User: What is the target, and where does the binder sit on it?

Reply: It is ferrous iron transport protein A from Bacillota. The binder, a nanobody, sits against a set of strands and their neighboring loops and helices.

User: Here is the target sequence: MNLNELELHQKGKILNINCKNSIKRRLLDLGMVKGTEVIPVLISPSGDPRAFEIRGTLIAIREDDTKLIEVE

And here is the starting nanobody: QVQLVESGGGLVQAGDSLRLSCAASGRRLIGFDEGWFRQAPGKERERVASIDDLSGDTDYADSVKGRFTISRDNAKRTLYLQMNTLKPEDTAVYYCAAGLGSLPVYWGQGTQVTVSS

Computed backbone of the complex, before any changes:
């Protein structure tokens, strides 16, 4: 499944990041590697972006990117 | 926990300048939009200025364009609002905020700015 498909407070684990190279590099620098736990914790009123808890940091990520991130 | 603490408010005369600071502590926030809001007595809270974390693009309310400048120092985790050519109409409590799109999620407690004529 993809990261955009997780419900609020549903835990996921990163499998693969299929984003463009510049975005992928930024996400890897933030600690989003295979096996990293990710939890959606907040959603904007319009439904996008959502905020994810990743290794103790809150990261706002838009659906255009989360639909390209595979989780299990 | 995320904390936002404003400072730099005070009483000044029309035409003066002030610089507000907003220090962030606790959990890091990445990709959140940061901004300044203000609320004058008897009025609704209004957005004054915002800065997009990713692009650095800024946006300003028409009433402050050309007079106020928002900026950020990521190393100090501090958001600034430089307020020039202050008018009595700028009198308000100023709040910094971090939000998702149009929704502020974290707020500071506010700092009073009073501009006398």
């Amino acid at each position: 499944m993809n990261l955009n498909e997780l419900e609020l407070h549903q835990k996921g684990k990163i499998l693969n990041i299929n984003c463009k190279n510049s975005i992928k590099r930024r996400l890897l620098d933030l600690g989003m590697v295979k096996g990293t736990e990710v939890i959606p914790v907040l959603i904007s009123p319009s439904g996008d972006p959502r905020a994810f808890e990743i290794r103790g940091t809150l990261i706002a990520i838009r659906e255009d990117d989360t639909k390209l991130i595979e989780v299990e | 926990q995320v904390q936002l603490v404003e400072s730099g408010g005070g009483l000044v005369q029309a035409g003066d300048s002030l610089r507000l600071s907003c220090a962030a502590s606790g959990r890091r926030l990445i990709g959140f939009d940061e901004g300044w809001f203000r609320q004058a007595p008897g009025k609704e809270r209004e957005r004054v200025a915002s800065i997009d974390d990713l692009s650095g693009d800024t946006d300003y309310a028409d009433s402050v364009k050309g007079r106020f400048t928002i900026s950020r120092d990521n190393a100090k985790r501090t958001l600034y609002l430089q307020m020039n050519t202050l008018k009595p109409e700028d009198t308000a409590v100023y709040y910094c905020a971090a939000g998702l799109g149009s929704l502020p999620v974290y707020w500071g407690q506010g700092t009073q700015v009073t501009v006398s004529s």

How should I read the results?

Reply: The structures are computed rather than measured, so every effect on binding is a prediction. Numbering runs sequentially along each chain, without an antibody scheme. All swaps are in the nanobody, and each mutant is compared with the parent sequence, meaning the best design so far.

User: Take L54Y in CDR2 with S102D in CDR3. Leu54 grazes target Arg26, and Ser102 has no lasting contact. Would this mutant bind better or worse?

Reply: Better, by prediction, so both swaps carry forward. Tyr54 rests against target Arg26, and binder Leu100 gains a backbone hydrogen bond to target Ser44. Asp102 finds no steady partner. An aromatic ring lying along arginine may explain the gain, though neither swap is tested alone.

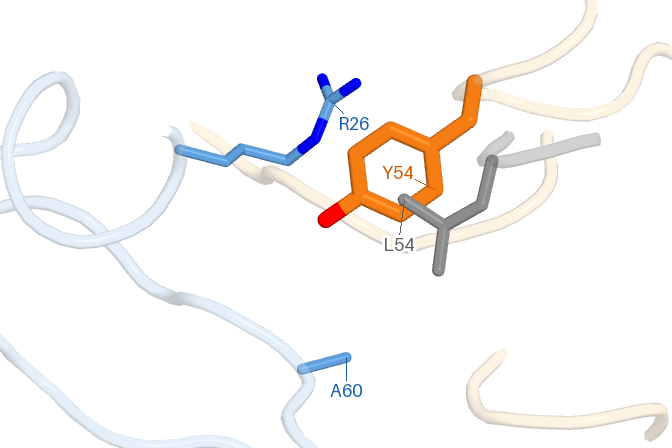
L54Y near target Arg26 and Ala60, with the old side chain gray, the new one orange and target residues blue. Dashes in these pictures mark polar contacts in a single prediction; the description keeps to bonds found in a majority of the models.

User: Any benefit from I30D with Y54R? In CDR1, Ile30 touches target Leu30 and Ile59 and forms backbone hydrogen bonds with target Leu58 and Ala60. Tyr54 leans on target Arg26.

Reply: None; the pair is a predicted liability and is dropped. Asp30 keeps those contacts and adds a salt bridge to target Arg26, while Arg54 lands beside target Arg62. Repulsion between these neighboring arginines, or a carboxylate against nonpolar side chains, may outweigh the new bridge.

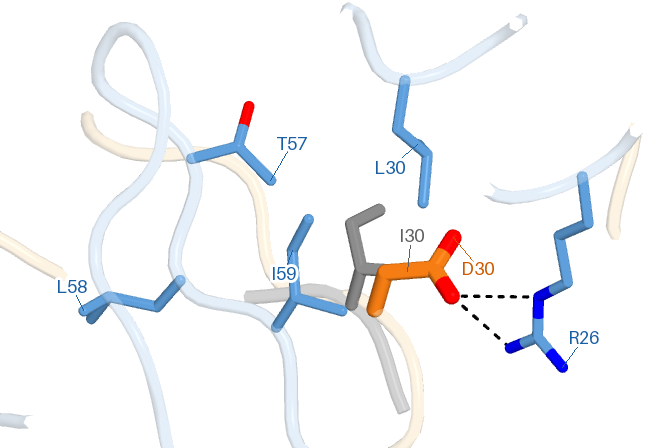
I30D among target Arg26, Leu30, Leu58 and Ile59.

User: Leu103 in CDR3 touches target Pro45. Might L103Y bind more poorly?

Reply: No, it is predicted to bind better and becomes the parent sequence. Tyr103 covers target Ser44 as well as Pro45, although binder Leu100 loses its hydrogen bond to target Ser44 and its contact with target Ala51. Aromatic rings often stack well on proline, which probably helps here.

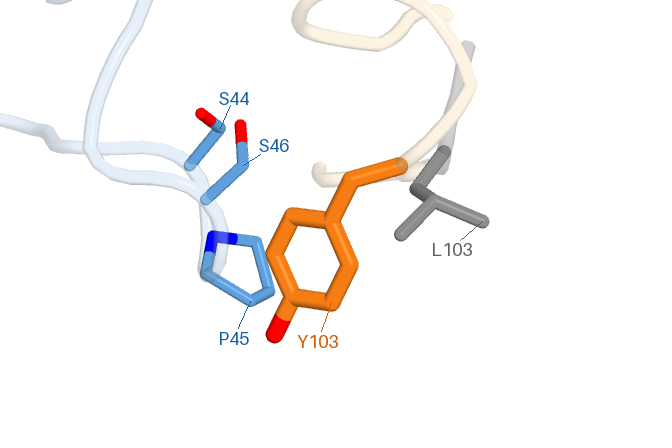
L103Y beside target Ser44, Pro45 and Ser46.

User: Arg27 in CDR1 forms a salt bridge with target Glu53, hydrogen bonds to the backbone of target Gly56 and touches target Leu58. Gly101 in CDR3 skims target Pro49 and Arg62. Is R27M with G101Q better or worse?

Reply: Worse in the predictions, so the parent sequence stays. Met27 lies along target Glu53, Gly56, Thr57 and Leu58, while Gln101 touches target Pro49 and hydrogen bonds to target Arg62. The Glu53 salt bridge disappears, as does one between binder Asp53 and target Arg26. The new contacts apparently cannot repay those losses.

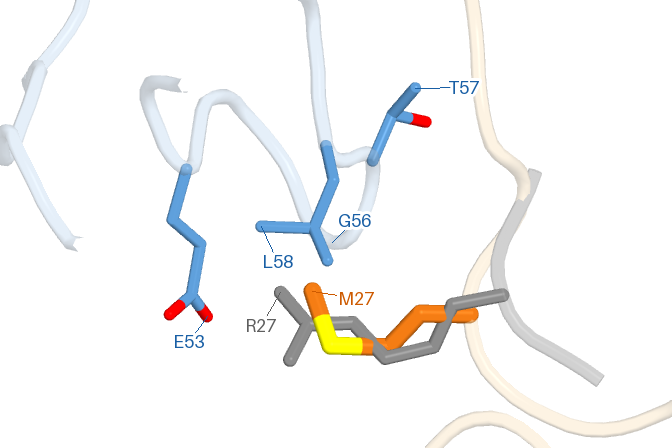
R27M with target Glu53, Gly56, Thr57 and Leu58.

User: Does G31K with Y103F help? Gly31 in CDR1 hardly reaches target Ala60, and Tyr103 covers target Ser44 and Pro45.

Reply: No, it is expected to hurt, and neither swap stays. Lys31 meets target Ile59 and Ala60 but brings positive charge near target Arg26. Phe103 retains only target Pro45. Either the repulsion or the reduced loop contact could be responsible.

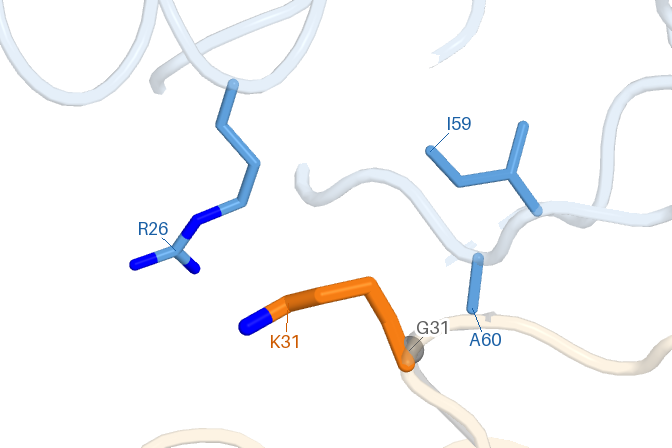
G31K near target Arg26, Ile59 and Ala60.

User: In CDR1, Leu29 rests on target Leu58, and Phe32 on target Ala51, Leu58 and Ala60. Might L29H with F32Y weaken binding?

Reply: Yes, far poorer binding is expected, so both are discarded. His29 only brushes target Leu58, and Tyr32 loses target Ala51. Binder Asp33 gains a salt bridge to target Arg62, but both swaps add polarity over a hydrophobic patch, which likely costs more.

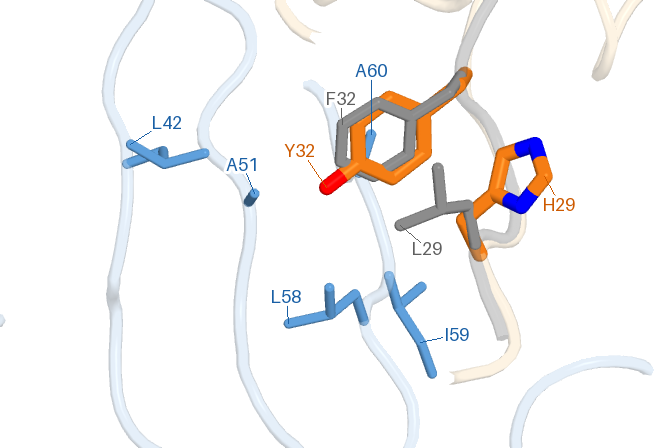
F32Y and L29H around target Ala51, Leu58 and Ala60.

User: Arg28 in CDR1 pairs backbone to backbone with target Leu58, and Tyr54 touches target Arg26. Would R28P with Y54F bind better or worse?

Reply: Worse, as modeled, leaving the parent sequence unchanged. Pro28 keeps the backbone bond and adds contact with target Thr57, and Phe54 still touches target Arg26. The contacts do not explain the decline.

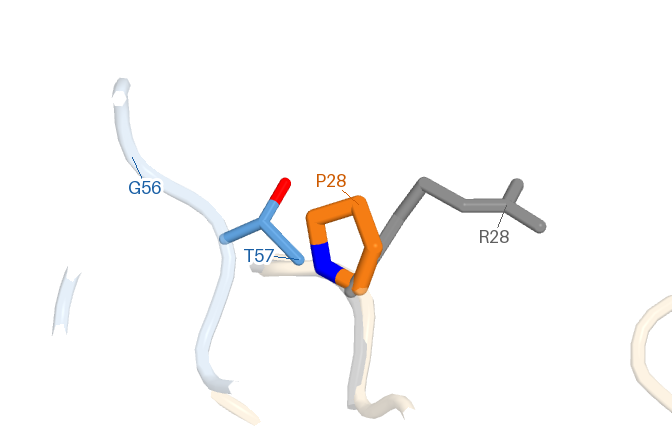
R28P beside target Gly56 and Thr57.

User: Is anything gained from I30A with G31L? Ile30 sits on target Leu30 and Ile59, with backbone bonds to target Leu58 and Ala60. Gly31 just grazes that alanine.

Reply: Yes, a large predicted benefit, and this becomes the parent sequence. Ala30 preserves those contacts, while Leu31 also settles on target Leu30 and Ile59. Binder Phe32 now reaches target Ile59, and binder Asp53 gains a backbone hydrogen bond to target Arg26, though Tyr54 stops packing against that arginine. Shrinking one side chain may make room for its neighbor to cover the hydrophobic surface, but the credit belongs to the pair.

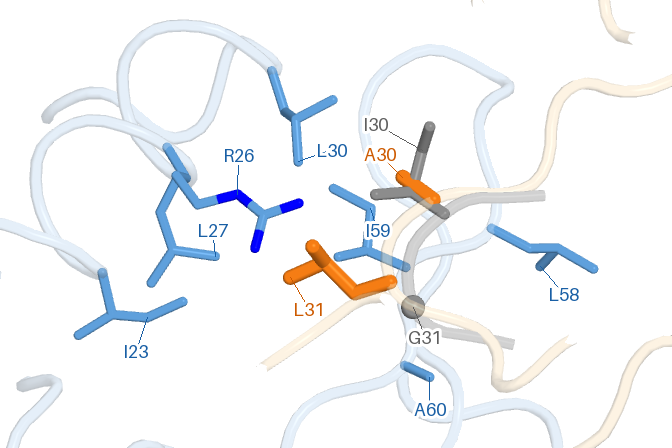
I30A and G31L among target Ile23, Arg26, Leu27, Leu30 and Ile59.

User: Phe32 now spans target Ala51, Leu58, Ile59 and Ala60, while Asp52 in CDR2 scarcely meets target Arg62. Might F32V with D52W bind more poorly?

Reply: Yes, much more poorly by prediction, so neither is kept. Val32 has only a faint contact with target Ala60, and Trp52 has no steady one. Valine is probably too short to replace the ring across these strands.

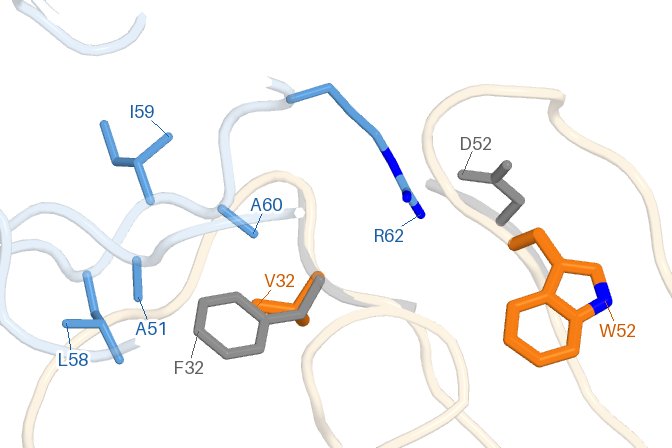
F32V and D52W with target Ala51, Leu58, Ala60 and Arg62.

User: Asp33 in CDR1 has no stable contact. Tyr54 now touches target Ile23, Arg62 and Asp65, with hydrogen bonds to target Arg26, Arg62 and Asp65. Is D33I with Y54F better or worse?

Reply: Neither; predicted binding is about the same, and the parent sequence stays. Ile33 finds no steady partner, while Phe54 lies against target Ser22, Ile23 and Arg26 without those hydrogen bonds. Alternative ring packing may make the hydroxyl dispensable, unless the other swap masks a cost.

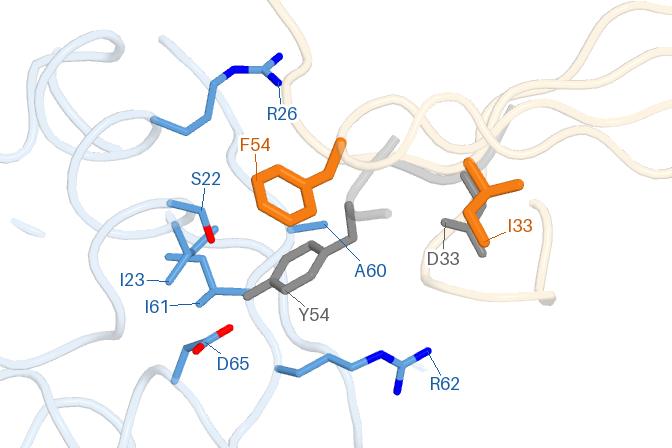
Y54F and D33I near target Ser22, Ile23, Arg26, Arg62 and Asp65.

User: Glu34 in CDR1 also lacks a lasting contact. Any benefit from E34L?

Reply: No benefit and no harm are predicted, so Glu34 remains. Leu34 does not engage the target either, which is presumably why removing the charge matters little.

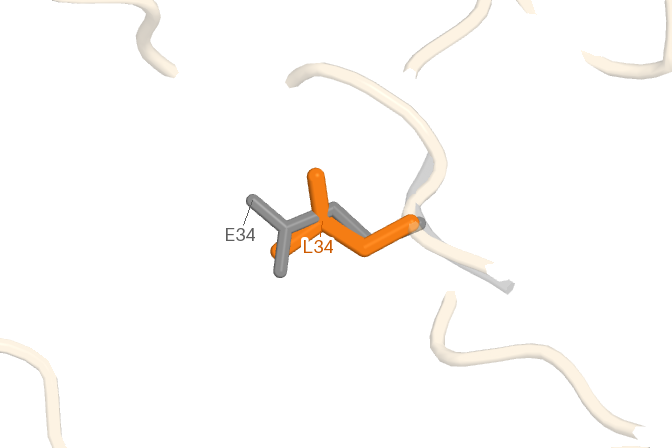
E34L, with no target residue close enough to be drawn.

User: Tyr103 covers target Ser44 and Pro45, and Tyr106, also in CDR3, lightly brushes target Leu42 and Leu58. Could Y103R with Y106F weaken binding?

Reply: Yes, weaker binding is expected, and both are dropped. Arg103 holds only target Pro45, Phe106 rests on target Leu58, and binder Phe32 loses target Ala51. Reduced coverage of the target loop is again a plausible cause, though the missing hydroxyl at 106 could contribute.

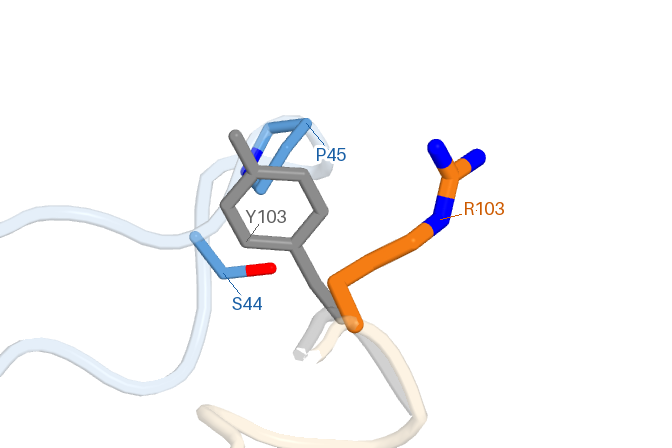
Y103R beside target Ser44 and Pro45.

User: Ala30 touches target Leu30 and Ile59 alongside its backbone bonds, and Gly101 skims target Pro49 and Arg62. Would A30V with G101Q do better or worse?

Reply: Worse, according to the predictions, so neither carries forward. Val30 keeps its contacts and adds target Thr57, and Gln101 meets target Pro49. However, binder Leu31 loses target Leu30, and binder Leu100 loses target Ala51. Branched valine may crowd its neighbor, but Gln101 appears in both this and an earlier setback, so it is equally suspect.

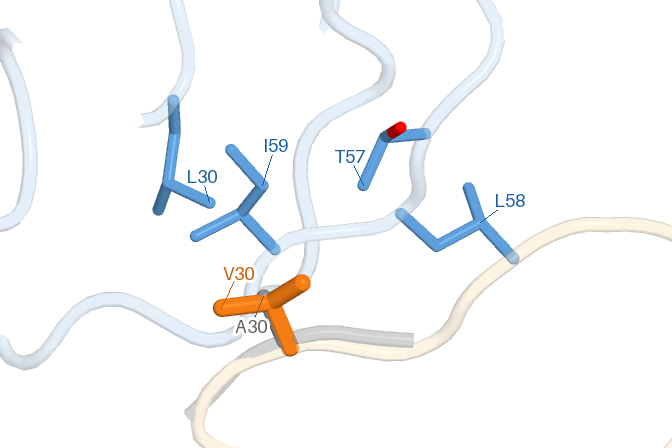
A30V among target Leu30, Thr57, Leu58 and Ile59.

User: Tyr106 makes only glancing contact with target Leu42 and Leu58. Does Y106L alone offer anything?

Reply: No, it is a large predicted liability, and tyrosine stays. Leu106 just grazes target Leu58, binder Arg27 loses that same leucine, and binder Tyr103 loses target Ser44. The direct contacts hardly explain so large an effect; perhaps the ring helps position the surrounding loops.

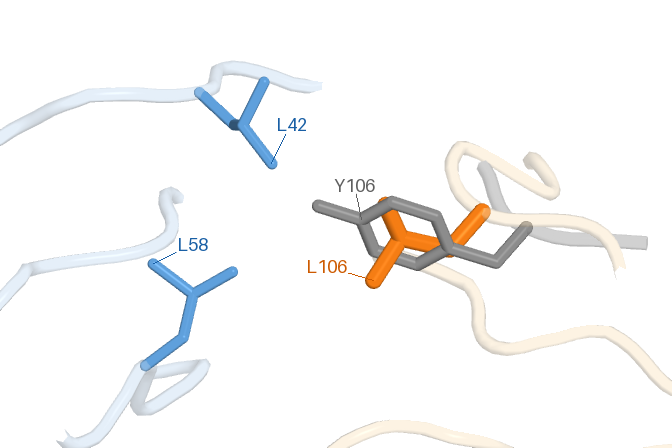
Y106L near target Leu42 and Leu58.

User: Might F32P with Y103K bind more poorly? Phe32 lies across target Ala51, Leu58, Ile59 and Ala60, and Tyr103 across target Ser44 and Pro45.

Reply: Yes, far poorer binding is predicted, and the mutant is set aside. Pro32 retains only target Ala60, and Lys103 has no steady contact. Binder Leu31 leaves target Leu30 and Ile59, although binder Arg28 gains hydrogen bonds. Removing both rings likely sacrifices too much packing, and proline may also distort CDR1.

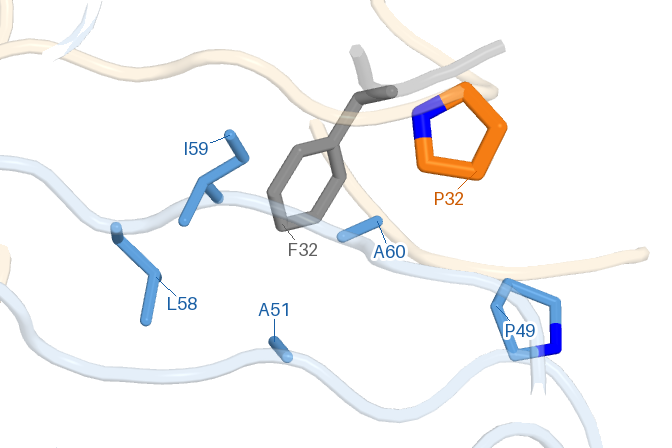
F32P with target Pro49, Ala51, Leu58, Ile59 and Ala60.

User: Leu29 sits against target Leu58. Would L29R bind better or worse?

Reply: Far worse, by prediction, so leucine stays. The mutant cannot be placed reliably on the target, leaving its contacts unknown. A charged side chain plausibly disrupts the leucine-to-leucine contact.

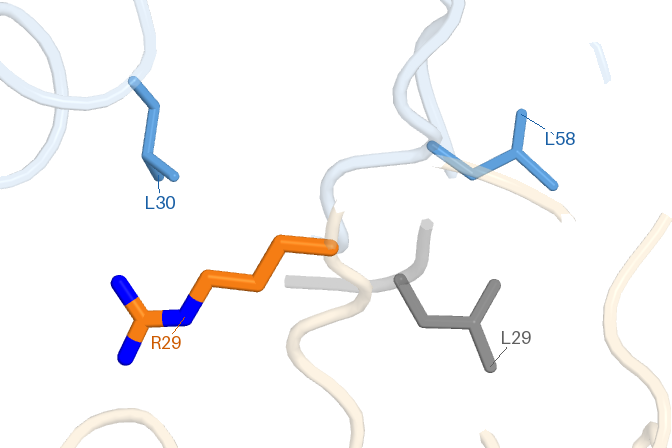
L29R laid onto the parent sequence's pose, near target Leu30 and Leu58.

User: Any benefit from reverting with L31G and Y54L? Leu31 covers target Leu30 and Ile59, and Tyr54 engages target Ile23, Arg26, Arg62 and Asp65.

Reply: None; modeled binding weakens, and the parent sequence stands. Gly31 scarcely reaches target Ala60, Leu54 touches only target Arg26, and binder Phe32 loses target Ile59. This suggests that at least one of the larger side chains contributes useful packing.

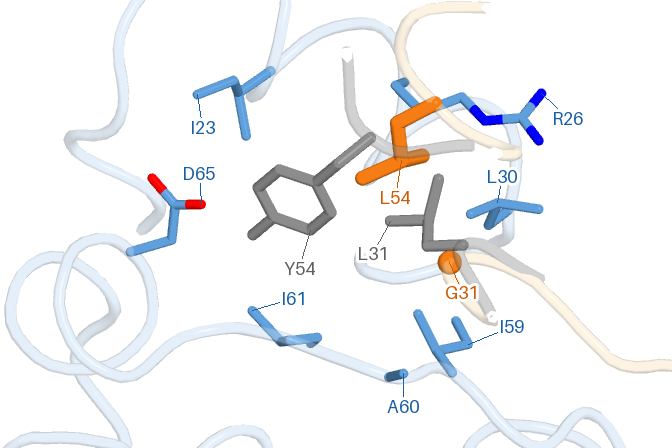
Y54L and L31G among target Ile23, Arg26, Leu30, Ile59 and Asp65.

User: Which design is best overall?

Reply: The one carrying I30A, G31L, L54Y, S102D and L103Y. It is predicted to bind far better than the start, and its interface is modeled with confidence.

Its sequence is: QVQLVESGGGLVQAGDSLRLSCAASGRRLALFDEGWFRQAPGKERERVASIDDYSGDTDYADSVKGRFTISRDNAKRTLYLQMNTLKPEDTAVYYCAAGLGDYPVYWGQGTQVTVSS

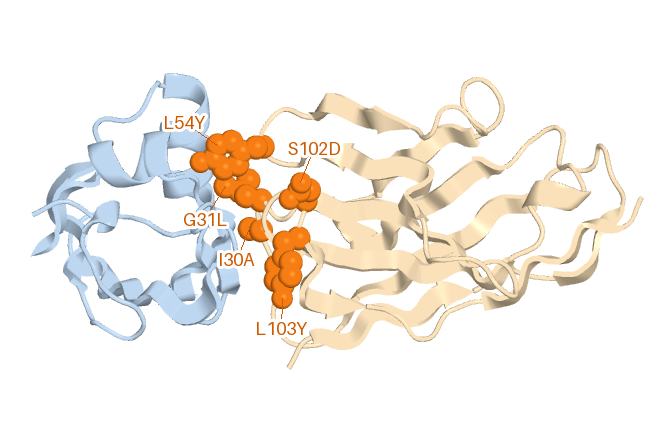
The final complex, with the target pale blue, the binder pale orange and side chains that differ from the start as orange spheres.

User: What does this target want from a binder?

Reply: The predictions favor a CDR1 whose backbone, at positions 28 and 30, pairs with the target strand carrying Leu58 and Ala60. Around it they favor nonpolar side chains: leucine at 29, small alanine at 30 together with leucine at 31, and phenylalanine at 32. In CDR3, Leu100, never varied, covers target Leu42, Ile43 and their neighbors, and tyrosine at 103 suits target Ser44 and Pro45. Tyrosine at 106 is worth keeping despite its light contact.

At the edges, the favored design pairs binder Arg27 with target Glu53 and binder Asp53 with target Arg26, and has an aromatic ring at 54. Binder positions 33 and 34 appear tolerant. The predictions argue most directly against arginine at 29 and leucine at 106. Less directly, since those swaps come in pairs, they discourage charge at 30 or 31, positive side chains beside target Arg26 or Arg62, glutamine at 101, and losing the rings at 32 and 103.